# Designing a minibinder against an anti-sigma factor antagonist

The target is an anti-sigma factor antagonist from the Terrabacteria group.

Target sequence: MSLSHEIRRRDDVVEIVLSGRIDRDAAAALEEAGIAASEGPPASMLLDFSGVDYINSTGIALIVALLARARAQRIAVRATGLTEHYRHIFDITRLSDFIEIVQPTPS

Starting binder: DEEKIVKLLKNQIKNLIKYDKDPSKEDIRFMFEKMKKFYLELIEDLDPEVRKKIKKRFDKIKKEI

The two are predicted to dock like this:
């Protein structure tokens, strides 16, 4: 119901495919995903939001917490699959200053 | 720059409150603590006295919300 994730590893990039809702209740799921994705560690982490249908302000704060963890390990964070609406939210909250928003990778 | 970093955190909280329309005090404090931790990590390499002043400024903001 809330948030689920799938970890995909390719070379030195780890992809976290997120599905569901990112709100206050997603705290444990995002922490688990961040810990699992950081093993190695990879050079970069790609957050795939294409399966995410809801993000609120506490959800944004949780994404910031994940970003802080990744930066402490020198892991670059990128995002894909954001709707135009959530891309705008990333811009106004300045997340896009610290998370590179990229085009979906064809594969 | 100490004032720039404090302003960035204040603006982020302001914009999140605006986005989510009337978040609870608990939600605002939750957001503040996550943002504070992020910014303190960002400035880890600054002069310890400057970093301490910024942290004190952040803690003052917390009391206001």
């Amino acid at each position: 119901m809330s948030l689920s994730h799938e970890i995909r590893r390719r070379d030195d990039v780890v992809e976290i495919v997120l599905s569901g809702r990112i709100d206050r209740d997603a705290a444990a799921a995002l922490e688990e995903a961040g810990i699992a994705a950081s093993e190695g560690p990879p050079a970069s982490m790609l957050l795939d939001f294409s399966g995410v249908d809801y993000i609120n302000s506490t959800g944004i704060a949780l994404i910031v917490a994940l970003l802080a963890r990744a930066r402490a390990q020198r892991i670059a964070v990128r995002a894909t699959g954001l709707t135009e609406h959530y891309r705008h939210i990333f811009d106004i909250t300045r997340l896009s200053d610290f998370i590179e928003i990229v085009q979906p990778t064809p594969s | 720059d100490e004032e720039k970093i404090v302003k960035l955190l204040k603006n982020q909280i302001k914009n999140l409150i605006k986005y989510d329309k009337d978040p609870s005090k608990e939600d605002i404090r939750f957001m503040f603590e996550k943002m504070k931790k992020f910014y303190l990590e960002l400035i880890e390499d600054l002069d310890p006295e400057v970093r301490k002043k910024i942290k004190k400024r952040f803690d003052k903001i917390k009391k206001e919300i």

Every structure and every change in binding described here is a computed prediction, and none has been measured.

## The two binder helices

What does F30W/K34D, in the second helix, do to the starting binder?

Predicted affinity decreases sharply. Binder F30 originally rests against target T58, A61 and L62, and binder K34 against target A61, but the new design cannot be placed reliably. The larger ring may fit poorly, or the reversed charge may be unwelcome. The starting binder remains the working design.

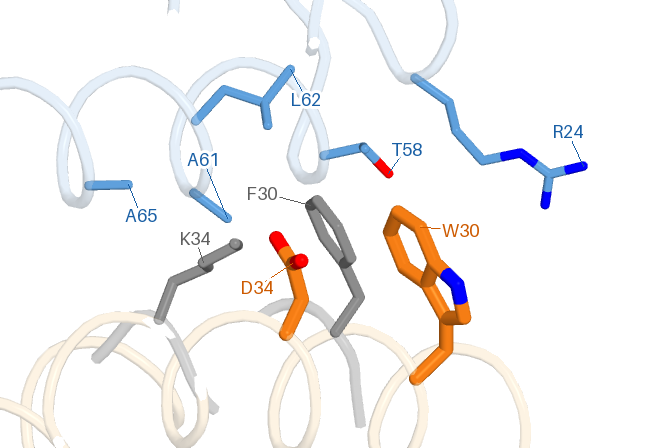
F30W/K34D near target R24, T58, A61, L62 and A65, with old side chains gray, new ones orange and target residues blue. In every panel, a dashed line is a polar contact in that particular model; the description keeps to bonds found in a majority of the models.

How does Q12M/Y19I fare in the first helix?

Predicted binding is stronger, and this becomes the working design. Binder Q12 and Y19 hydrogen-bond to the backbone of target T93 and I55, respectively. Their replacements give up those bonds: M12 lies against target L95, while I19 keeps contact with target N56 and I89. Elsewhere, binder D20 gains a hydrogen bond to the backbone of target S57. Nonpolar packing seems to suit this region, though neither swap can be credited alone.

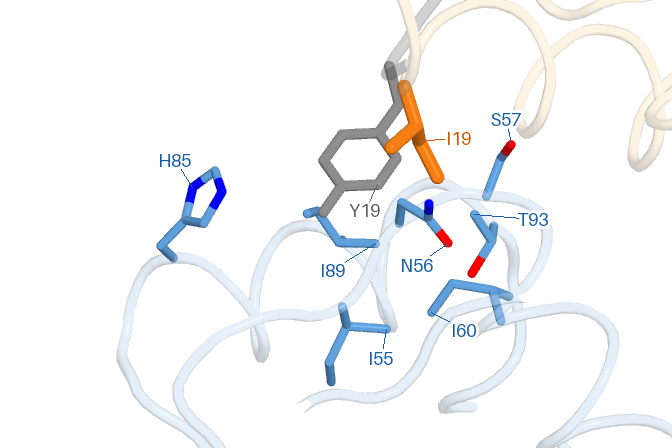
Y19I among target I55, N56, S57, I60, H85, I89 and T93.

What follows from I19T/D20R/D27N/F38S?

This design is expected to be a much weaker binder and is dropped. In the working design, D20 hydrogen-bonds to target S57, D27 forms a salt bridge with target R24, I19 touches target I89, and F38 covers target V64, L67, A68 and F98. The swaps alter all of these side chains at once, and no dependable bound structure emerges to show which matters most.

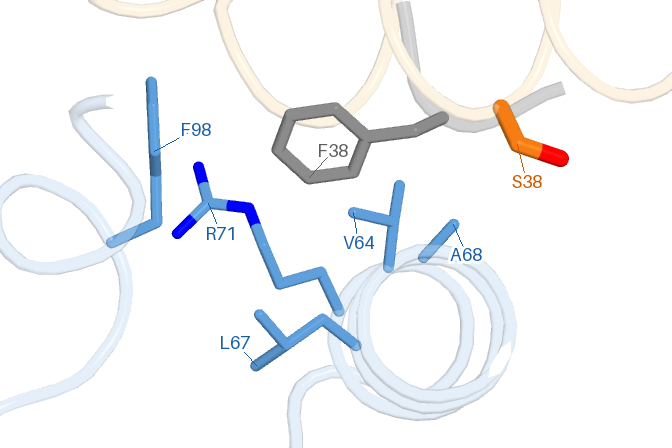
F38S beside target V64, L67, A68, R71 and F98.

And what about F38D alone?

Predicted affinity is far lower, so F38 stays. Its ring sits on the nonpolar patch of target V64, L67, A68 and F98, whereas the aspartate design has no convincing placement. A short, charged side chain would cover little of this patch and would shed water without a compensating partner, which probably explains the loss.

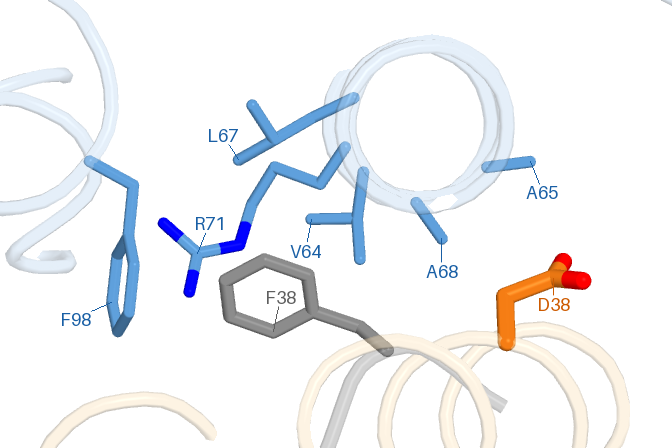
F38D facing target V64, A65, L67, A68, R71 and F98.

What is the effect of M35L, one helical turn away?

Predicted affinity increases, and L35 joins the working design. Binder M35 touches target A61 and V64, while leucine touches only V64, so the contacts do not explain the gain. Perhaps leucine, equally nonpolar but less flexible, gives up less freedom on binding.

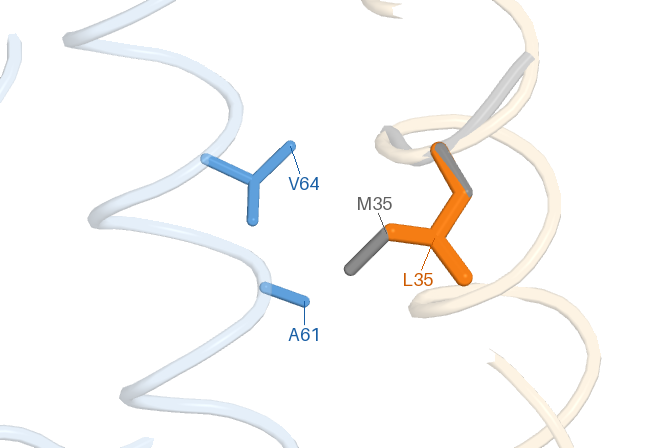
M35L next to target A61 and V64.

How does the working design respond to F30R?

The swap is predicted to be severely damaging and is not kept. Binder F30 lies against target R24, T58 and L62, and with arginine there the binder's position becomes uncertain. A likely cause is repulsion between the new positive charge and target R24.

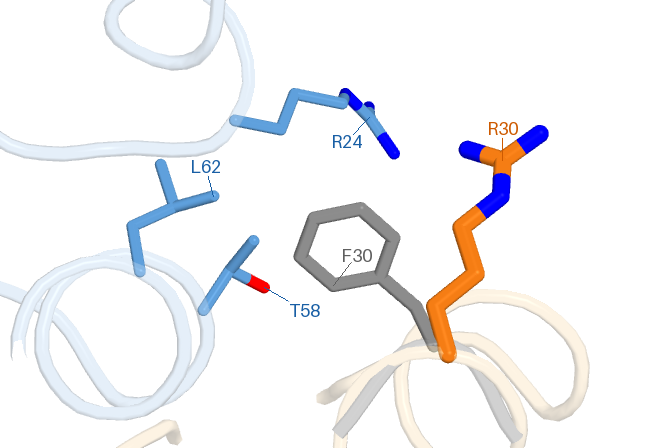
F30R alongside target R24, T58 and L62.

## The first helix, the loop and the middle of the interface

Does N15T/I19L/K21P/K34Q alter the prediction?

Predicted affinity is about the same, and the working design stands. Binder T15 trades asparagine's hydrogen bond to the backbone of target I92 for packing against I92 and T93. Binder L19 meets target I89 as isoleucine does, binder Q34 reaches target A65 as well as A61, and binder position 21 stays off the target. These exchanges may be individually neutral or may cancel out.

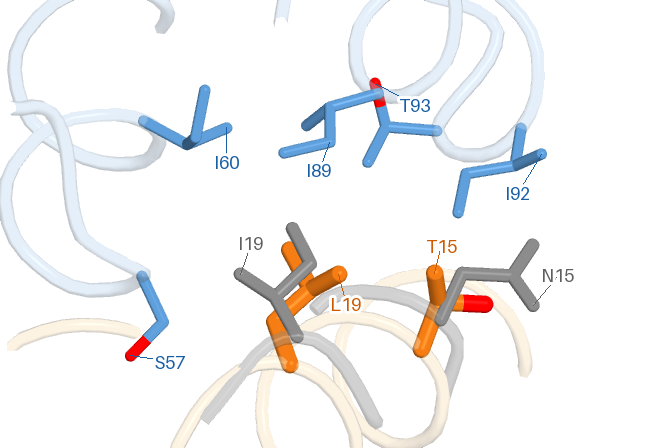
N15T/I19L with target S57, I60, I89, I92 and T93.

Where does I19K/Y39F lead?

Predicted binding is weaker, so neither swap is carried forward. Binder K19 keeps isoleucine's contact with target I89, adds target N56 and hydrogen-bonds to the backbone of target I55. Binder position 39 has no lasting target contact either way. Partly burying a charge beside target I89 may cost more than the new bond returns, although Y39F could also affect the binder's own fold.

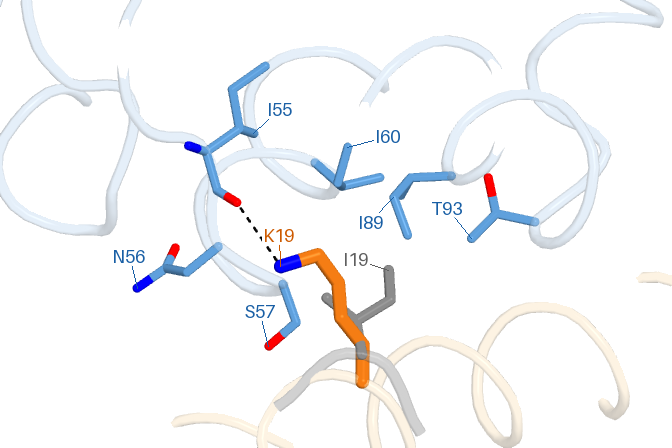
I19K amid target I55, N56, S57, I60, I89 and T93.

What happens with M31Q/E44P?

Predicted affinity decreases greatly, and the design is set aside. Like methionine, binder Q31 sits against target S57, T58 and A61, and it adds hydrogen bonds to S57 and T58. Binder P44 loses glutamate's salt bridge with target R74. A polar amide may be costly in the middle of the interface, and proline may distort the second helix, so either swap could be responsible.

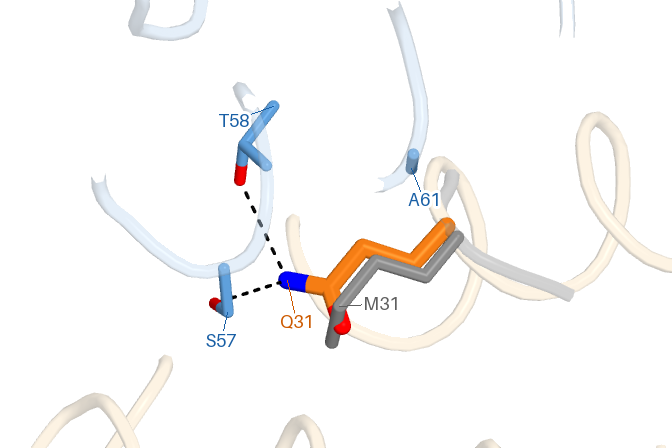
M31Q against target S57, T58 and A61.

How does L8R/P23L compare with the working design?

It is expected to be a stronger binder, and both swaps are adopted. Neither old side chain holds a steady contact with the target. Binder R8 now forms a salt bridge with target D97, despite the like charge of target R94 nearby, and binder L23 touches target S57 from the loop. Binder L16 also gains a backbone hydrogen bond to target S57, while binder I19 leaves target I89. Recruiting idle positions plausibly accounts for the gain.

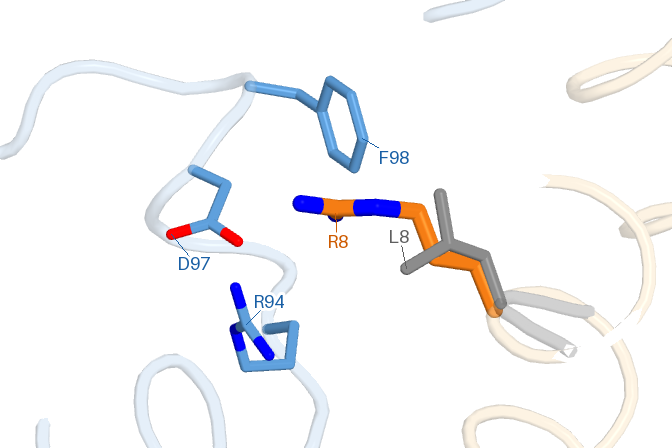
L8R near target R94, D97 and F98.

## The edges of the second helix

Does L40R make a difference?

Predicted binding is essentially unchanged, and L40 stays. Neither leucine nor arginine engages the target from this position, which probably explains the indifference. Binder E41 loses its contact with target R71 at no evident cost.

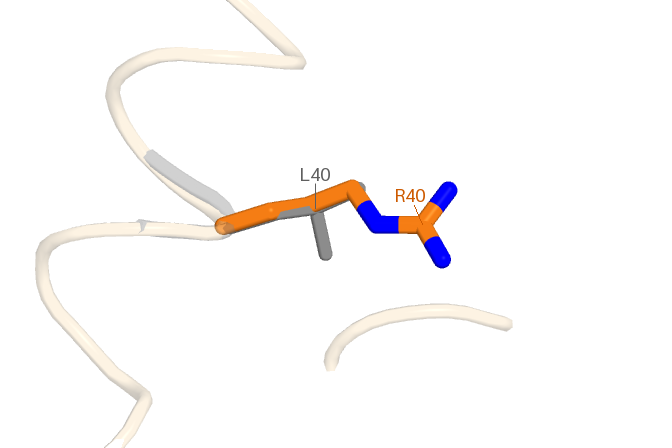
L40R on the binder, with no target residue near enough to draw.

What comes of D20S/D27S/K34R/E41K?

Predicted affinity is much lower, and the swaps are discarded. In the working design, D20 hydrogen-bonds to target S57, D27 pairs with target R24, K34 touches target A61 and A65, and E41 lies against target R71 and A72. The new design finds no trustworthy binding position. Removing acidic groups and adding positive charge opposite target arginines is a plausible cause.

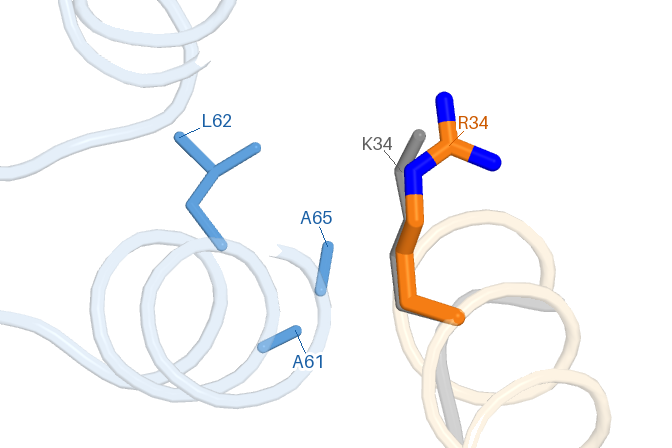
K34R near target A61, L62 and A65, with the variant overlaid on the earlier design's pose.

What does F30D/D45K do?

The pair is predicted to be tolerated, with no clear gain, and is not adopted. Binder D30 gives up the ring's contacts with target R24, T58 and L62. Binder K45, at a previously uninvolved position, comes near the like charge of target R74, and binder K34 picks up target L62. The ring therefore seems dispensable here, suggesting that F30R suffers more from what it adds than from what it removes.

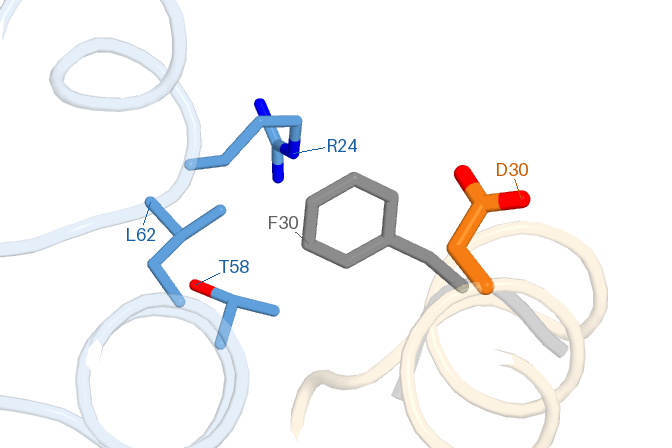
F30D beside target R24, T58 and L62.

How does D27E/K34R turn out?

Predicted affinity holds roughly level, leaving the working design as it is. Binder E27 still touches target T58 but lacks aspartate's salt bridge with target R24, while binder R34 covers target A61 and A65 as lysine does. Both charges are preserved, and that particular salt bridge appears not to be essential.

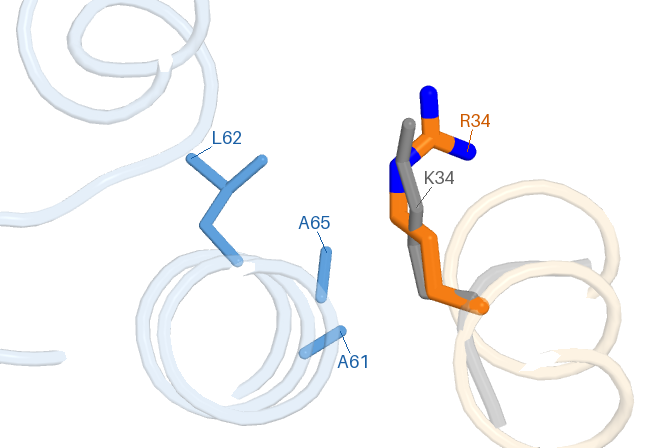
K34R next to target A61, L62 and A65.

## The inner and outer faces of the helices

What is the result of E3D/N15T/K34Q/F38L?

The combination is predicted to be advantageous and becomes the working design. Binder L38 retains the ring's contacts with target V64, L67, A68 and F98, but not R71. Binder T15 packs against target I92 and T93 in place of a hydrogen bond to the I92 backbone, binder Q34 adds target L62, and binder position 3 remains out of contact. Binder R8 also reaches target F98, and binder I19 regains target I89. Leucine evidently supplies enough nonpolar surface at position 38, but no single swap is isolated as the source of the gain.

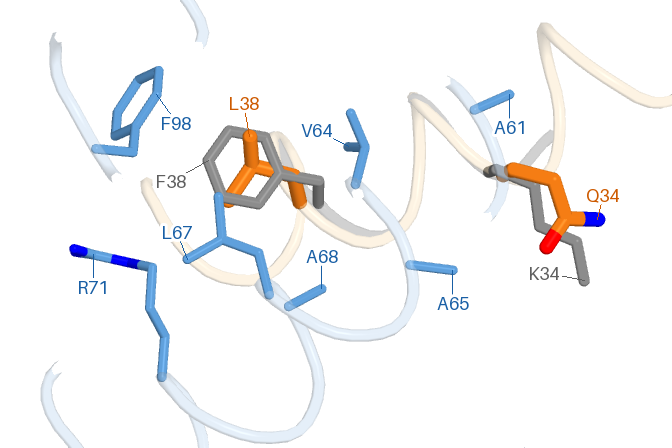
K34Q/F38L with target A61, V64, A65, L67, A68, R71 and F98.

How does R8D/D20L/F30Q/L42Y affect the design?

Predicted binding is far weaker, and none of the swaps is kept. Binder D8 pairs with target R94, where arginine pairs with target D97. Binder L20 touches target S57 and I60 but cannot make aspartate's side-chain hydrogen bonds. Binder Q30 loses target R24 and L62, binder Y42 loses target F98, and binder T15 comes away from target I92 and T93. The damage may be spread across the interface.

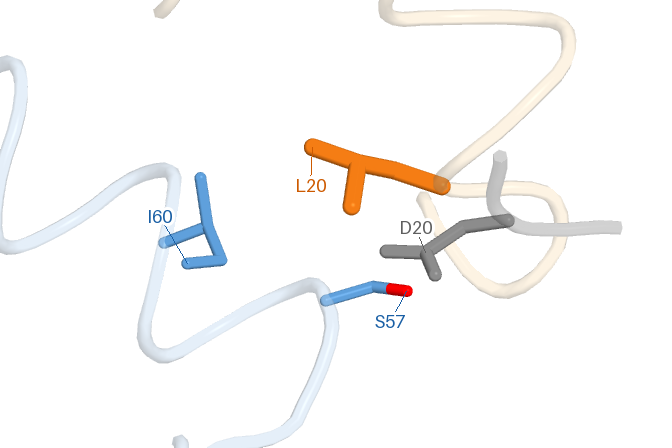
D20L near target S57 and I60, with the old binder overlaid on the new pose.

What does L40R do in this working design?

Predicted affinity again shows no real change, so leucine is retained. Neither side chain makes a lasting target contact, and binder Q34 slips off target L62 without apparent consequence.

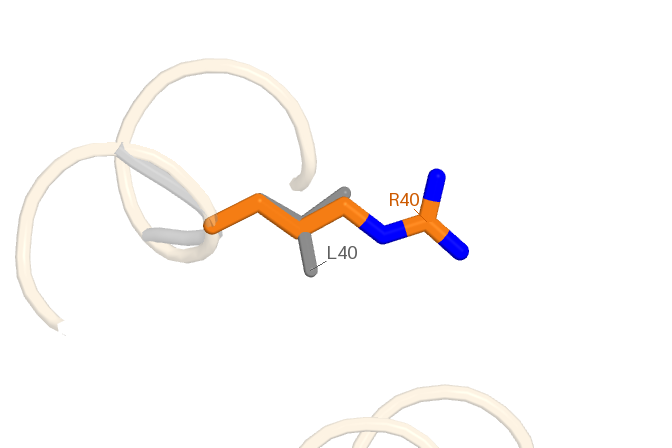
L40R, with no target residue within drawing distance.

## The interface as a whole

The best design carries E3D/L8R/Q12M/N15T/Y19I/P23L/K34Q/M35L/F38L. Its predicted affinity is far higher than that of the starting binder, and its interface is modelled with confidence.

Final binder: DEDKIVKRLKNMIKTLIKIDKDLSKEDIRFMFEQLKKLYLELIEDLDPEVRKKIKKRFDKIKKEI

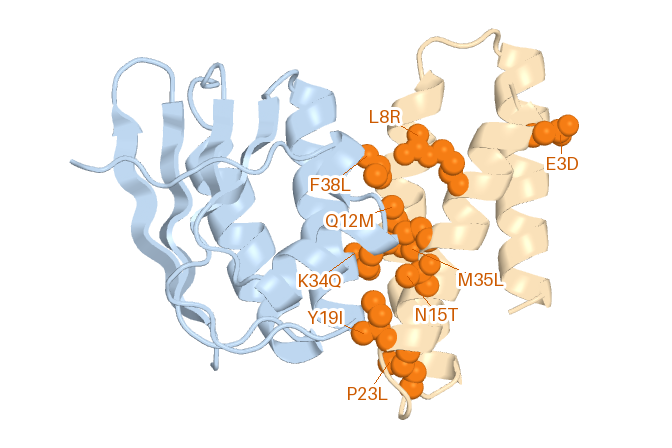
The final complex, with the target pale blue, the binder pale orange and side chains that differ from the start as orange spheres.

What does this target want from a binder?

The predictions favor a nonpolar stripe along the binder's second helix: M31 against target S57, T58 and A61, L35 against target A61 and V64, L38 over target V64, L67, A68 and F98, and L42 against target F98. Leucine is favored over methionine at position 35, and either leucine or phenylalanine serves at 38. On the first helix, binder T15, L16 and I19 offer uncharged packing surfaces to target I60, I89, I92 and T93.

Around this core, the favored designs keep binder D20 hydrogen-bonded to target S57, an acidic residue at binder position 27 near target R24, and binder R8 paired with target D97, though these positions are only varied alongside other swaps. Binder position 34 accepts lysine, arginine or glutamine.

The predictions argue most directly against aspartate at binder position 38 and arginine at 30. Less certainly, they disfavor lysine at 19, replacing D20, and glutamine at 31 combined with proline in the second helix. Overall, they favor keeping the core nonpolar over adding hydrogen bonds to it.